User: The target is an HTH LytTR-type domain-containing protein from Hymenobacter.

Target sequence: MRLAEVWLFEISGSYTQIYFDQHRPLIPRTLQHLEQRLDGRVFFRANRQQIINLNWVESIEPWFSNTLKIRLRGGPEVEVSRQQSGRFRELLSL

Starting nanobody, numbered sequentially along its chain: QVQLVESGGGLVQAGGSLRLSCAASGSFKGVEIMGWYRQAPGKQREVVATSYLNRPDYYADSVKGRFTISRDNDKNTVDLQMNNLKPEDTADYYCRALAQIHWFSYRFYWGQGTQVTVSS

In silico complex, binder last:
Amino acid sequence: MRLAEVWLFEISGSYTQIYFDQHRPLIPRTLQHLEQRLDGRVFFRANRQQIINLNWVESIEPWFSNTLKIRLRGGPEVEVSRQQSGRFRELLSL
Amino acid sequence: QVQLVESGGGLVQAGGSLRLSCAASGSFKGVEIMGWYRQAPGKQREVVATSYLNRPDYYADSVKGRFTISRDNDKNTVDLQMNNLKPEDTADYYCRALAQIHWFSYRFYWGQGTQVTVSS
């Protein structure tokens, strides 16, 4: 598995679920740990529960309470929190 | 709404160069991000380079120093100059662009791809 193929990291109990292709493996790493290791130009902490791969974002729309709704490759929808929305716009030059 | 058309692919010997071009057309308020991806046979699609309006361009580690991305914001075109090509650069190359389709609404679009073959 290559990191470039990953669309999403998502908290699942005490594990993190990885999304790529048809696979959903679990790893014993926190999002905080992953965020420190992952390339921040490619991977973005969208909210408390999810890190997304910016290379696989398909659409971006305004959402409630100054948040953003994004759709990723493979179908998942992710809400970029209010706290993270400003940085998300800056990274994408929006 | 938005169409991306690539050109410039072909067959080249290792060590050679190619220049890919992509033009965005259609109905949009602006194009924010333009970039190049590639997919080799039997592999997943990967980012090659991304051109941003207001920040430094991104390059995958495998192409840094050999490939240069550039864009023309007036024409909404993005080019990829590929130098010192290697057989492992053989792939279909796809243009990808983020277009603003409505106030604060953005969508990524893909081109149809152009084939690059690098012979040893």

All structures and binding outcomes here are predicted, and none are measured.

Suppose someone swaps R96→V and F108→W into the binder. Is that an upgrade for binding?

Reply: No, a large predicted downgrade. In the starting CDR3, R96 lightly touches target L54 through V57, while F108 rests on target V57 and shares a backbone hydrogen bond with E58. With both changed, the binder cannot be placed reliably, and neither change can be singled out. The starting design remains the reference, the best so far.

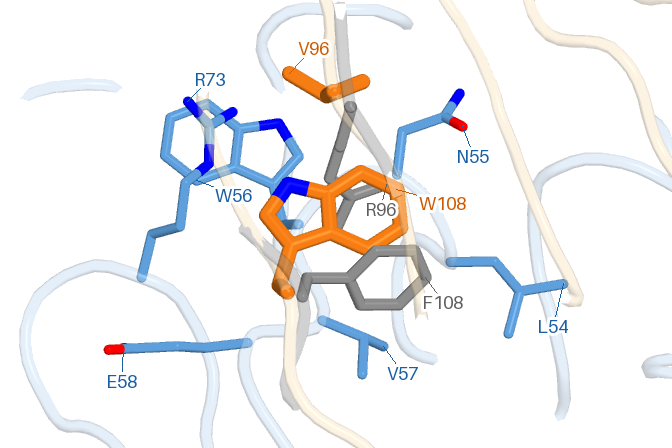
Binder R96→V and F108→W near target L54 through E58, with old side chains gray, new ones orange and target residues blue. In every panel, a dashed line is a polar contact in that particular model; the description keeps to bonds found in a majority of the models.

User: Evaluate the effect of R55→L with F104→G on affinity.

Reply: Predicted affinity increases, and this becomes the reference. In CDR2, R55 lies against target L91 and hydrogen-bonds to its backbone, whereas L55 only grazes E90 and S93. In CDR3, glycine gives up the ring that sits on target P62. These thinner contacts do not explain the gain, which belongs to the pair.

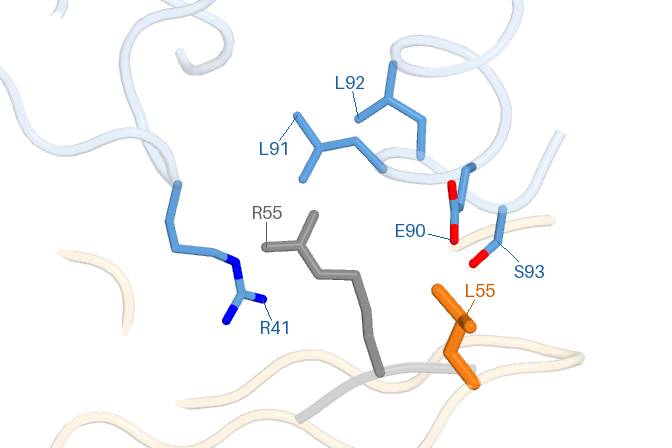
Binder R55→L beside target R41 and E90 through S93.

User: Does Y52→E weaken or strengthen the binder's grip?

Reply: It weakens the predicted grip, so the reference stands. Y52 in CDR2 brushes target R41, L91 and S93. Glutamate adds a hydrogen bond to S93, and binder R107 gains contact with target S59. Possibly these do not repay the cost of drawing a charge out of water beside a leucine.

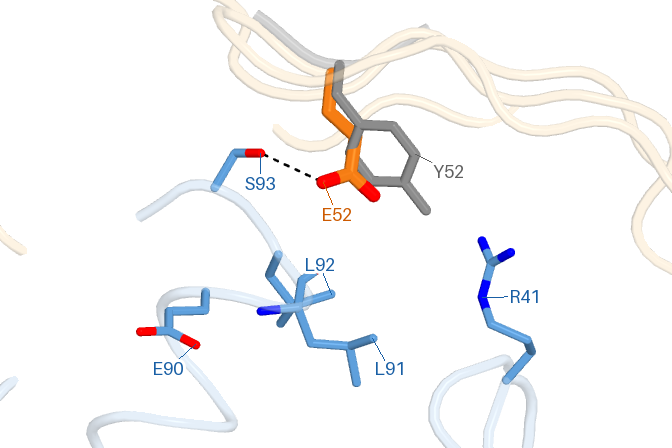
Binder Y52→E near target R41, L91 and S93.

User: Rate Y58→W as positive, negative or null for affinity.

Reply: Null, most likely, according to the prediction. Y58 in CDR2 leans on target R41, and tryptophan keeps that contact while also reaching V42. Either aromatic ring seems to serve, with no clear reward for the larger one. The reference keeps Y58.

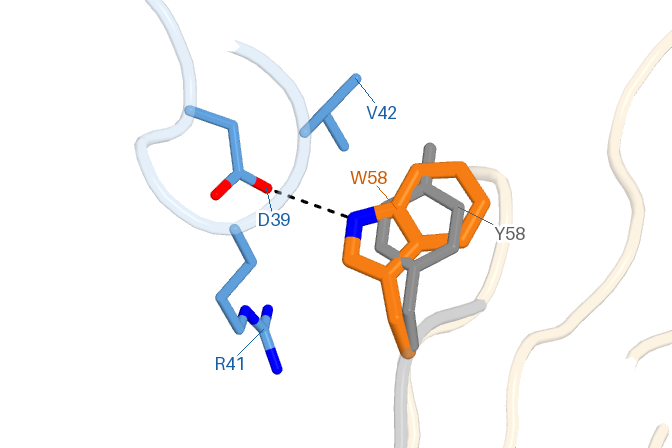
Binder Y58→W near target D39, R41 and V42, with the old binder laid onto the new pose.

User: If L55→I and Y106→V are the only differences from the reference, does binding remain the same?

Reply: No, it is predicted to decrease, and neither is kept. I55 settles against target R41 and L91. V106 in CDR3 retains tyrosine's backbone bond to target I60 and its contacts with I60 and L94. Elsewhere, binder E46 gains a salt bridge to target R2, while binder R96 loses its packing against target N55. Valine may cover the hydrophobic patch less fully, but this design does not separate the changes.

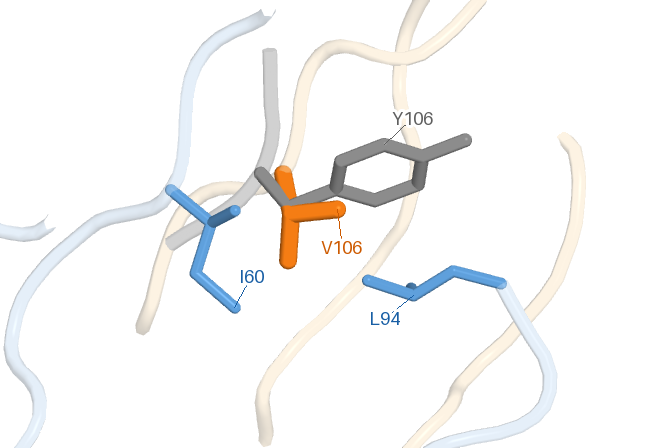
Binder Y106→V beside target I60 and L94.

User: Suppose E32→N goes in. Is that an upgrade?

Reply: Yes, a large predicted upgrade, and the new reference. E32 in CDR1 hardly reaches target S93, whereas asparagine hydrogen-bonds to its backbone. A neutral amide can donate a hydrogen bond as well as accept one and is cheaper to bury than a carboxylate, which plausibly suits this end of the target chain.

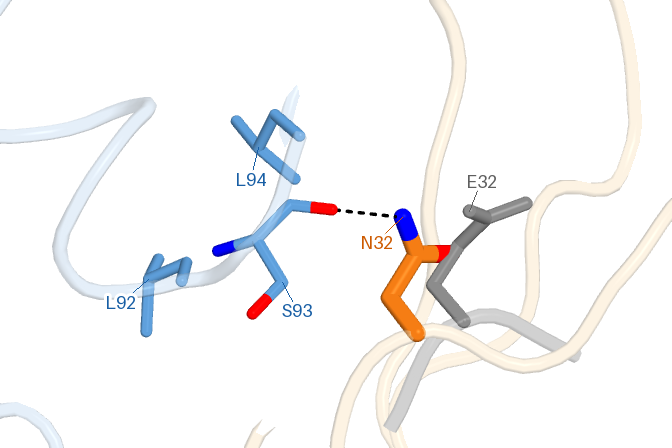
Binder E32→N beside target L92, S93 and L94.

User: What effect do L98→M and G104→L have on affinity?

Reply: Computed affinity falls sharply, so both are dropped. In CDR3, L98 sits against target I60, while methionine meets L92 and L94 instead. L104 rests on target P62, which glycine only skims. Leaving I60 or adding bulk at binder position 104 could each be costly.

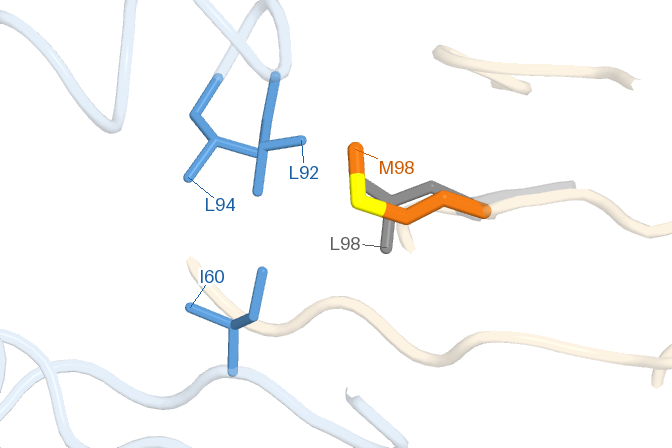
Binder L98→M among target I60, L92 and L94.

User: Does F108→Y loosen or tighten the grip?

Reply: It tightens the modelled grip, and Y108 joins the reference. Both rings lie against target V57 and E58, with the same backbone bond to E58. The added hydroxyl shows no new partner, and binder Y37, Y52 and R96 even lose interactions, so the contacts leave this gain unexplained.

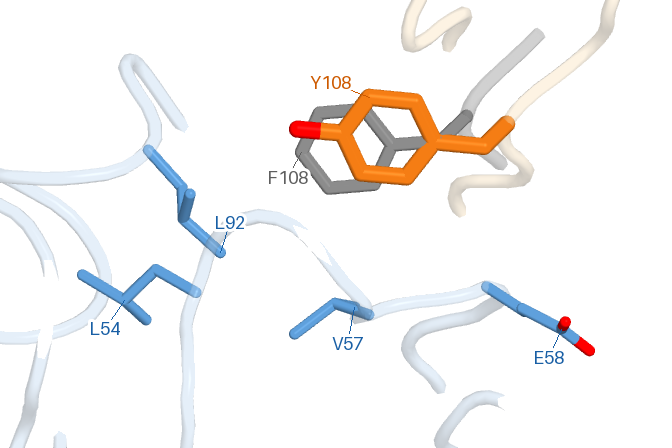
Binder F108→Y near target L54, V57, E58 and L92.

User: How do I33→L, S105→T and Y108→F rate together for affinity?

Reply: Strongly negative in the prediction, so the reference holds. Either CDR1 residue at 33 contacts target L92. In CDR3, S105 hydrogen-bonds to target E61, and threonine loses that bond. F108 keeps the backbone pairing and reaches target L92, but undoes the previous improvement. That reversal probably explains part of the drop, and the lost E61 bond may add to it.

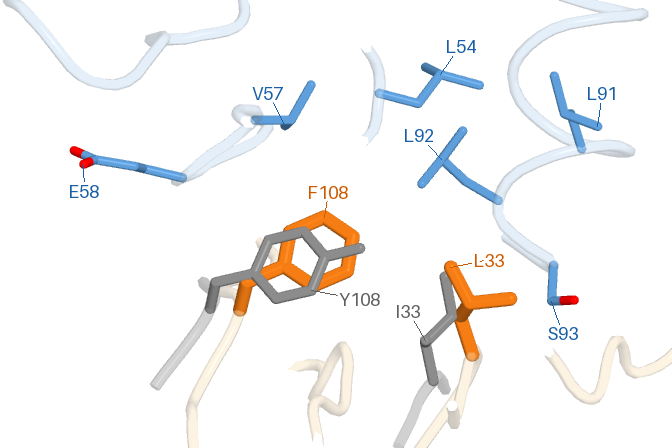
Binder Y108→F and I33→L near target V57, E58 and L92.

User: With only N32→L, Y52→E and Y106→V changed, does binding stay the same?

Reply: No, it is expected to decrease greatly, and no dependable bound arrangement emerges. Leucine cannot make N32's side-chain bond to the backbone of target S93, E52 is already unfavorable alone, and valine removes the ring lying on target I60 and L94. Any of these may contribute, and none is carried forward.

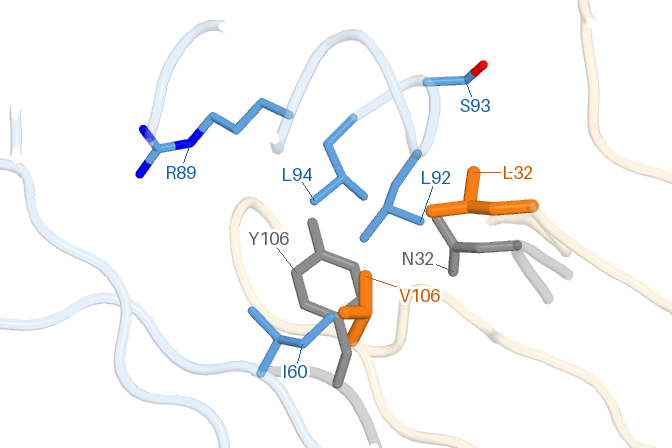
Binder Y106→V and N32→L near target I60, S93 and L94.

User: Suppose someone swaps in Y52→V, Y106→F and R107→G. Is that an upgrade?

Reply: No, a steep predicted downgrade that leaves the binder's placement uncertain. In the reference, which stays, Y106 pairs with target I60, while Y52 and R107 make only glancing contacts, the latter with target E58, S59 and E61. Glycine might loosen the backbone between binder positions 106 and 108, but its effect is not isolated.

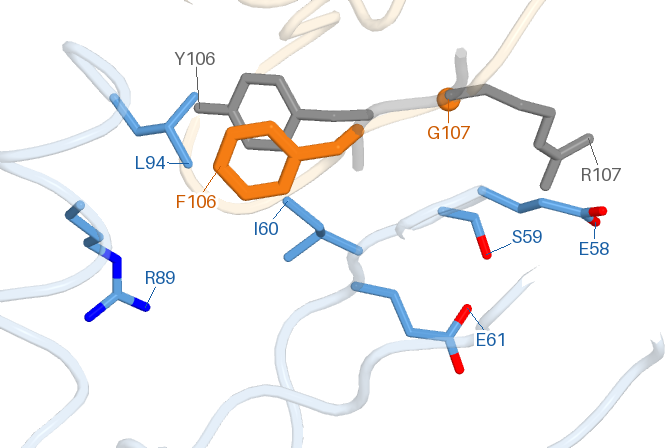
Binder Y106→F and R107→G near target E58 through E61 and L94.

User: Evaluate I33→W, L55→R and R96→L together.

Reply: Predicted affinity decreases greatly, and the reference is unchanged. W33 hydrogen-bonds to the backbone of target L92, and R55 bonds to target E90, L91 and S93. However, L96 loses arginine's bonds to the backbone of target N55 and V57, binder N32 and L53 lose contacts with target S93, and binder R45 approaches the like-charged target R73. The new bonds apparently do not offset these disruptions.

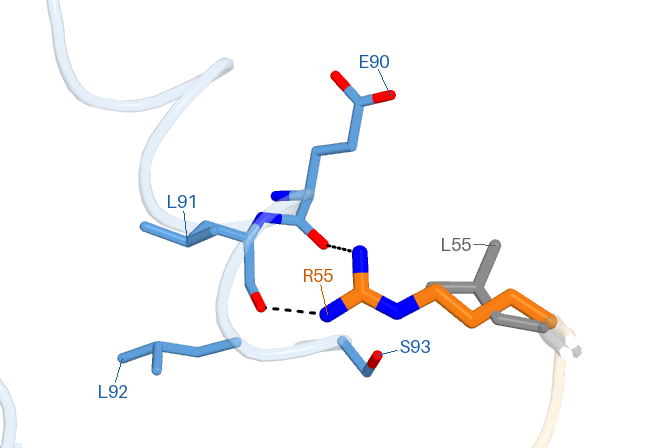
Binder L55→R beside target E90 through S93, with the old binder laid onto the new pose.

User: Does G104→L alone weaken or strengthen the grip?

Reply: It weakens it in the prediction, so glycine stays. Leucine turns a faint touch on target P62 into real packing, much like the original phenylalanine. Since the design that removes that phenylalanine also fares better, the loop may need glycine's small size or backbone freedom more than it needs this contact.

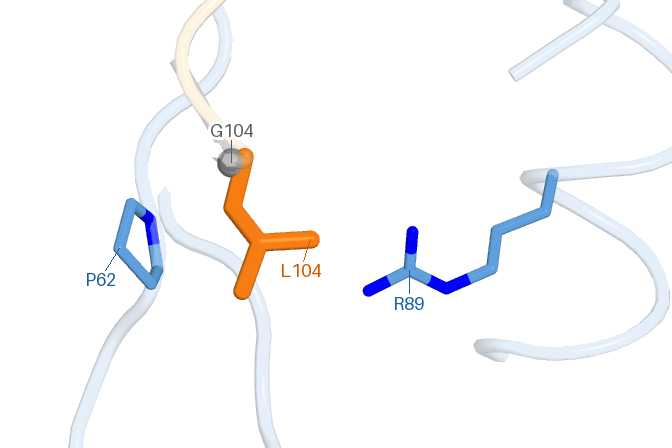
Binder G104→L near target P62 and R89.

User: Is L55→V positive, negative or null for affinity?

Reply: Most likely null, as modelled, and L55 stays. In the reference, leucine lies against target L91. Valine contacts E90 instead, while binder Y52 takes up L91 and binder Y37 gains a hydrogen bond to target N55. These adjustments may make up for the shorter side chain.

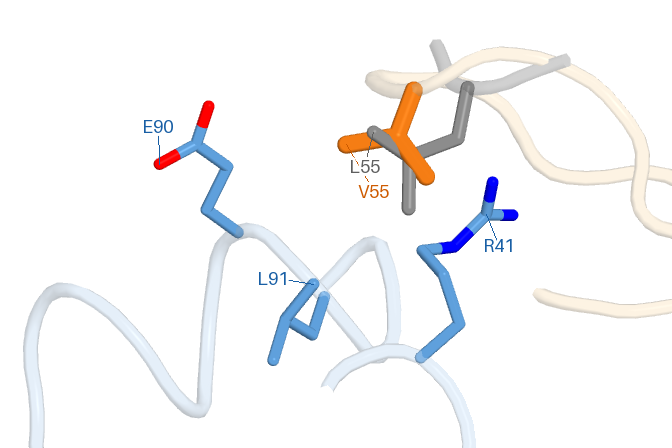
Binder L55→V near target R41, E90 and L91.

User: If I33→V, N54→R and W103→P are the only differences, does binding remain the same?

Reply: No, it is predicted to increase, and all three enter the reference. V33 keeps the contact with target L92. N54 in CDR2 scarcely meets target S93, whereas arginine lies along it and hydrogen-bonds to the backbone of S93 and L94. Binder Y52 and L55 also gain contact with target L91 and E90, respectively. Neither residue at binder position 103 holds a steady contact. Arginine offers the most visible explanation, though the credit cannot be divided.

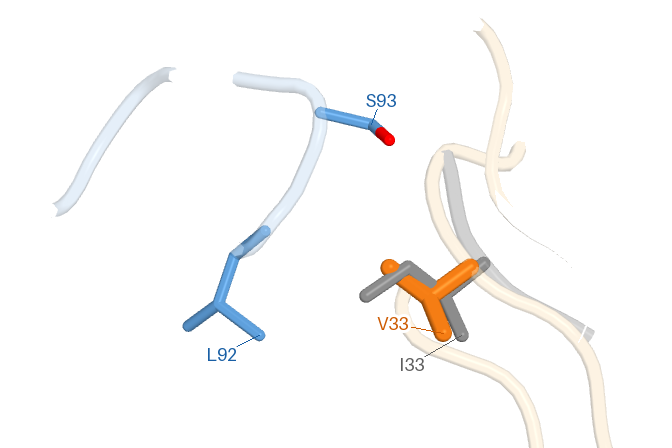
Binder I33→V beside target L92 and S93.

User: Suppose L98→W and G104→S go in. Is that an upgrade?

Reply: No, a severe predicted downgrade with no trustworthy pose, so neither is kept. L98 contacts target I60, and G104 passes lightly by I60 through P62. Tryptophan may be too large for leucine's space, and serine may restrict the loop, but there are no reliable new contacts to settle it.

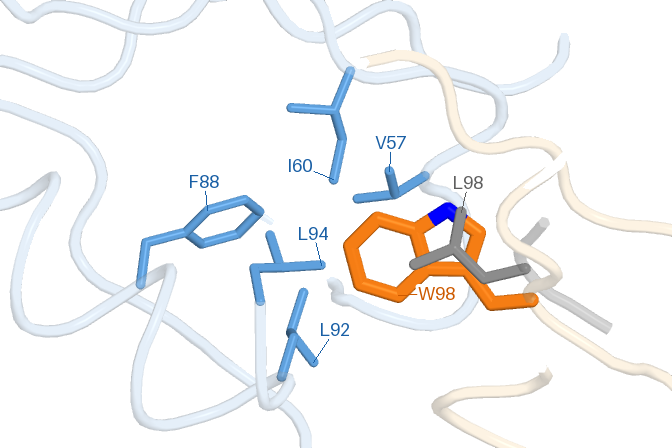
Binder L98→W among target V57, I60, F88, L92 and L94.

User: How does Y106→A affect affinity?

Reply: Computed affinity decreases, so Y106 stays. Alanine preserves the backbone bond to target I60 but loses the packing against I60 and L94, and the contacts of binder Y37 and Y52 shift. This suggests that the ring's cover of those hydrophobic side chains matters beyond the backbone pairing.

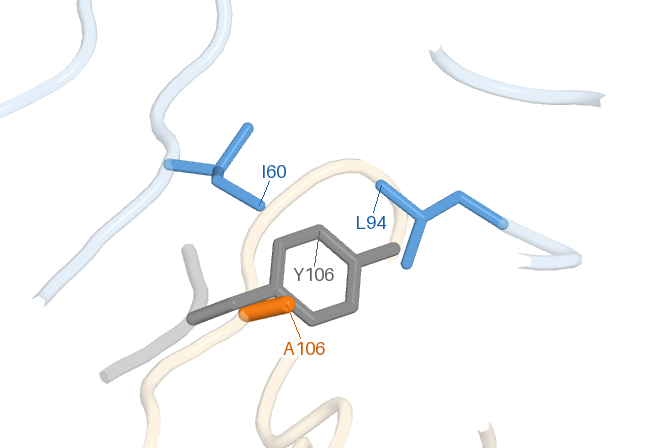
Binder Y106→A beside target I60 and L94.

User: Does Y58→D weaken or strengthen the hold on the target?

Reply: It weakens the predicted hold, and the reference keeps tyrosine. Y58 now rests on target R41 and V42. Aspartate forms a salt bridge with R41 but gives up V42, and binder N32 loses its packing on target S93. With tryptophan tolerated earlier, a broad aromatic face appears more useful here than an opposite charge.

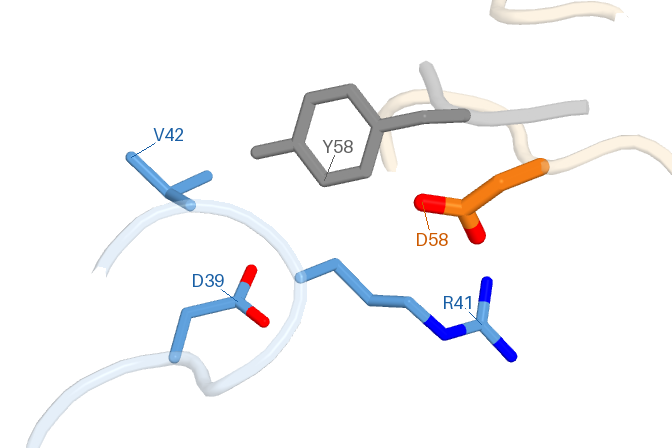
Binder Y58→D near target D39, R41 and V42.

User: Which design is best overall?

Reply: The one carrying E32→N, I33→V, N54→R, R55→L, W103→P, F104→G and F108→Y. It is predicted to bind far better than the start, with a confidently modelled interface.

Its sequence: QVQLVESGGGLVQAGGSLRLSCAASGSFKGVNVMGWYRQAPGKQREVVATSYLRLPDYYADSVKGRFTISRDNDKNTVDLQMNNLKPEDTADYYCRALAQIHPGSYRYYWGQGTQVTVSS

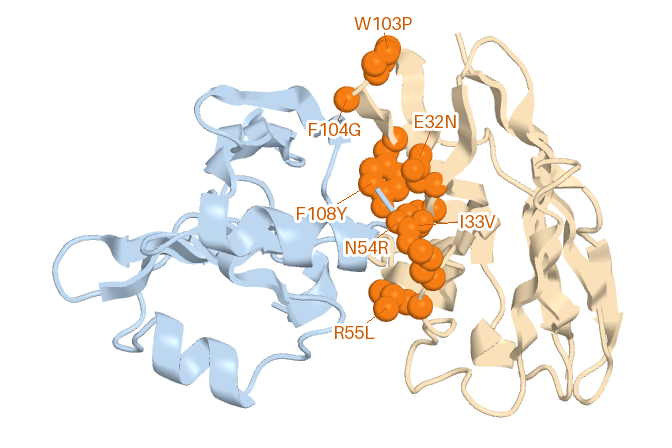
The whole final complex, with the target pale blue, the binder pale orange and side chains that differ from the start as orange spheres.

User: What does this target want from a binder?

Reply: The predictions favor a CDR3 that pairs backbone to backbone with the target strand at E58 and I60, through tyrosines at binder positions 108 and 106. Around them, the best design has L98 against target I60, S105 bonding to target E61, R96 bonding to the backbone of target N55 and V57, and glycine at 104. Framework residues, including Y37 and W110, cover target N55 and W56.

At target S93 and L94, they favor side chains that can donate hydrogen bonds to the backbone: clearly binder N32, and possibly R54. Nearby, modest aliphatic residues at binder 33 and 55 meet target L92 and L91, and an aromatic residue at binder 58 covers target R41 and V42.

They disfavor acidic residues at binder 32, 52 and 58, leucine at 104 and alanine at 106. Replacing binder R96 or L98 also looks risky, though that evidence comes only from combined changes. An extra hydrogen bond or salt bridge is not enough to improve predicted binding in the designs that give up an aromatic ring for it.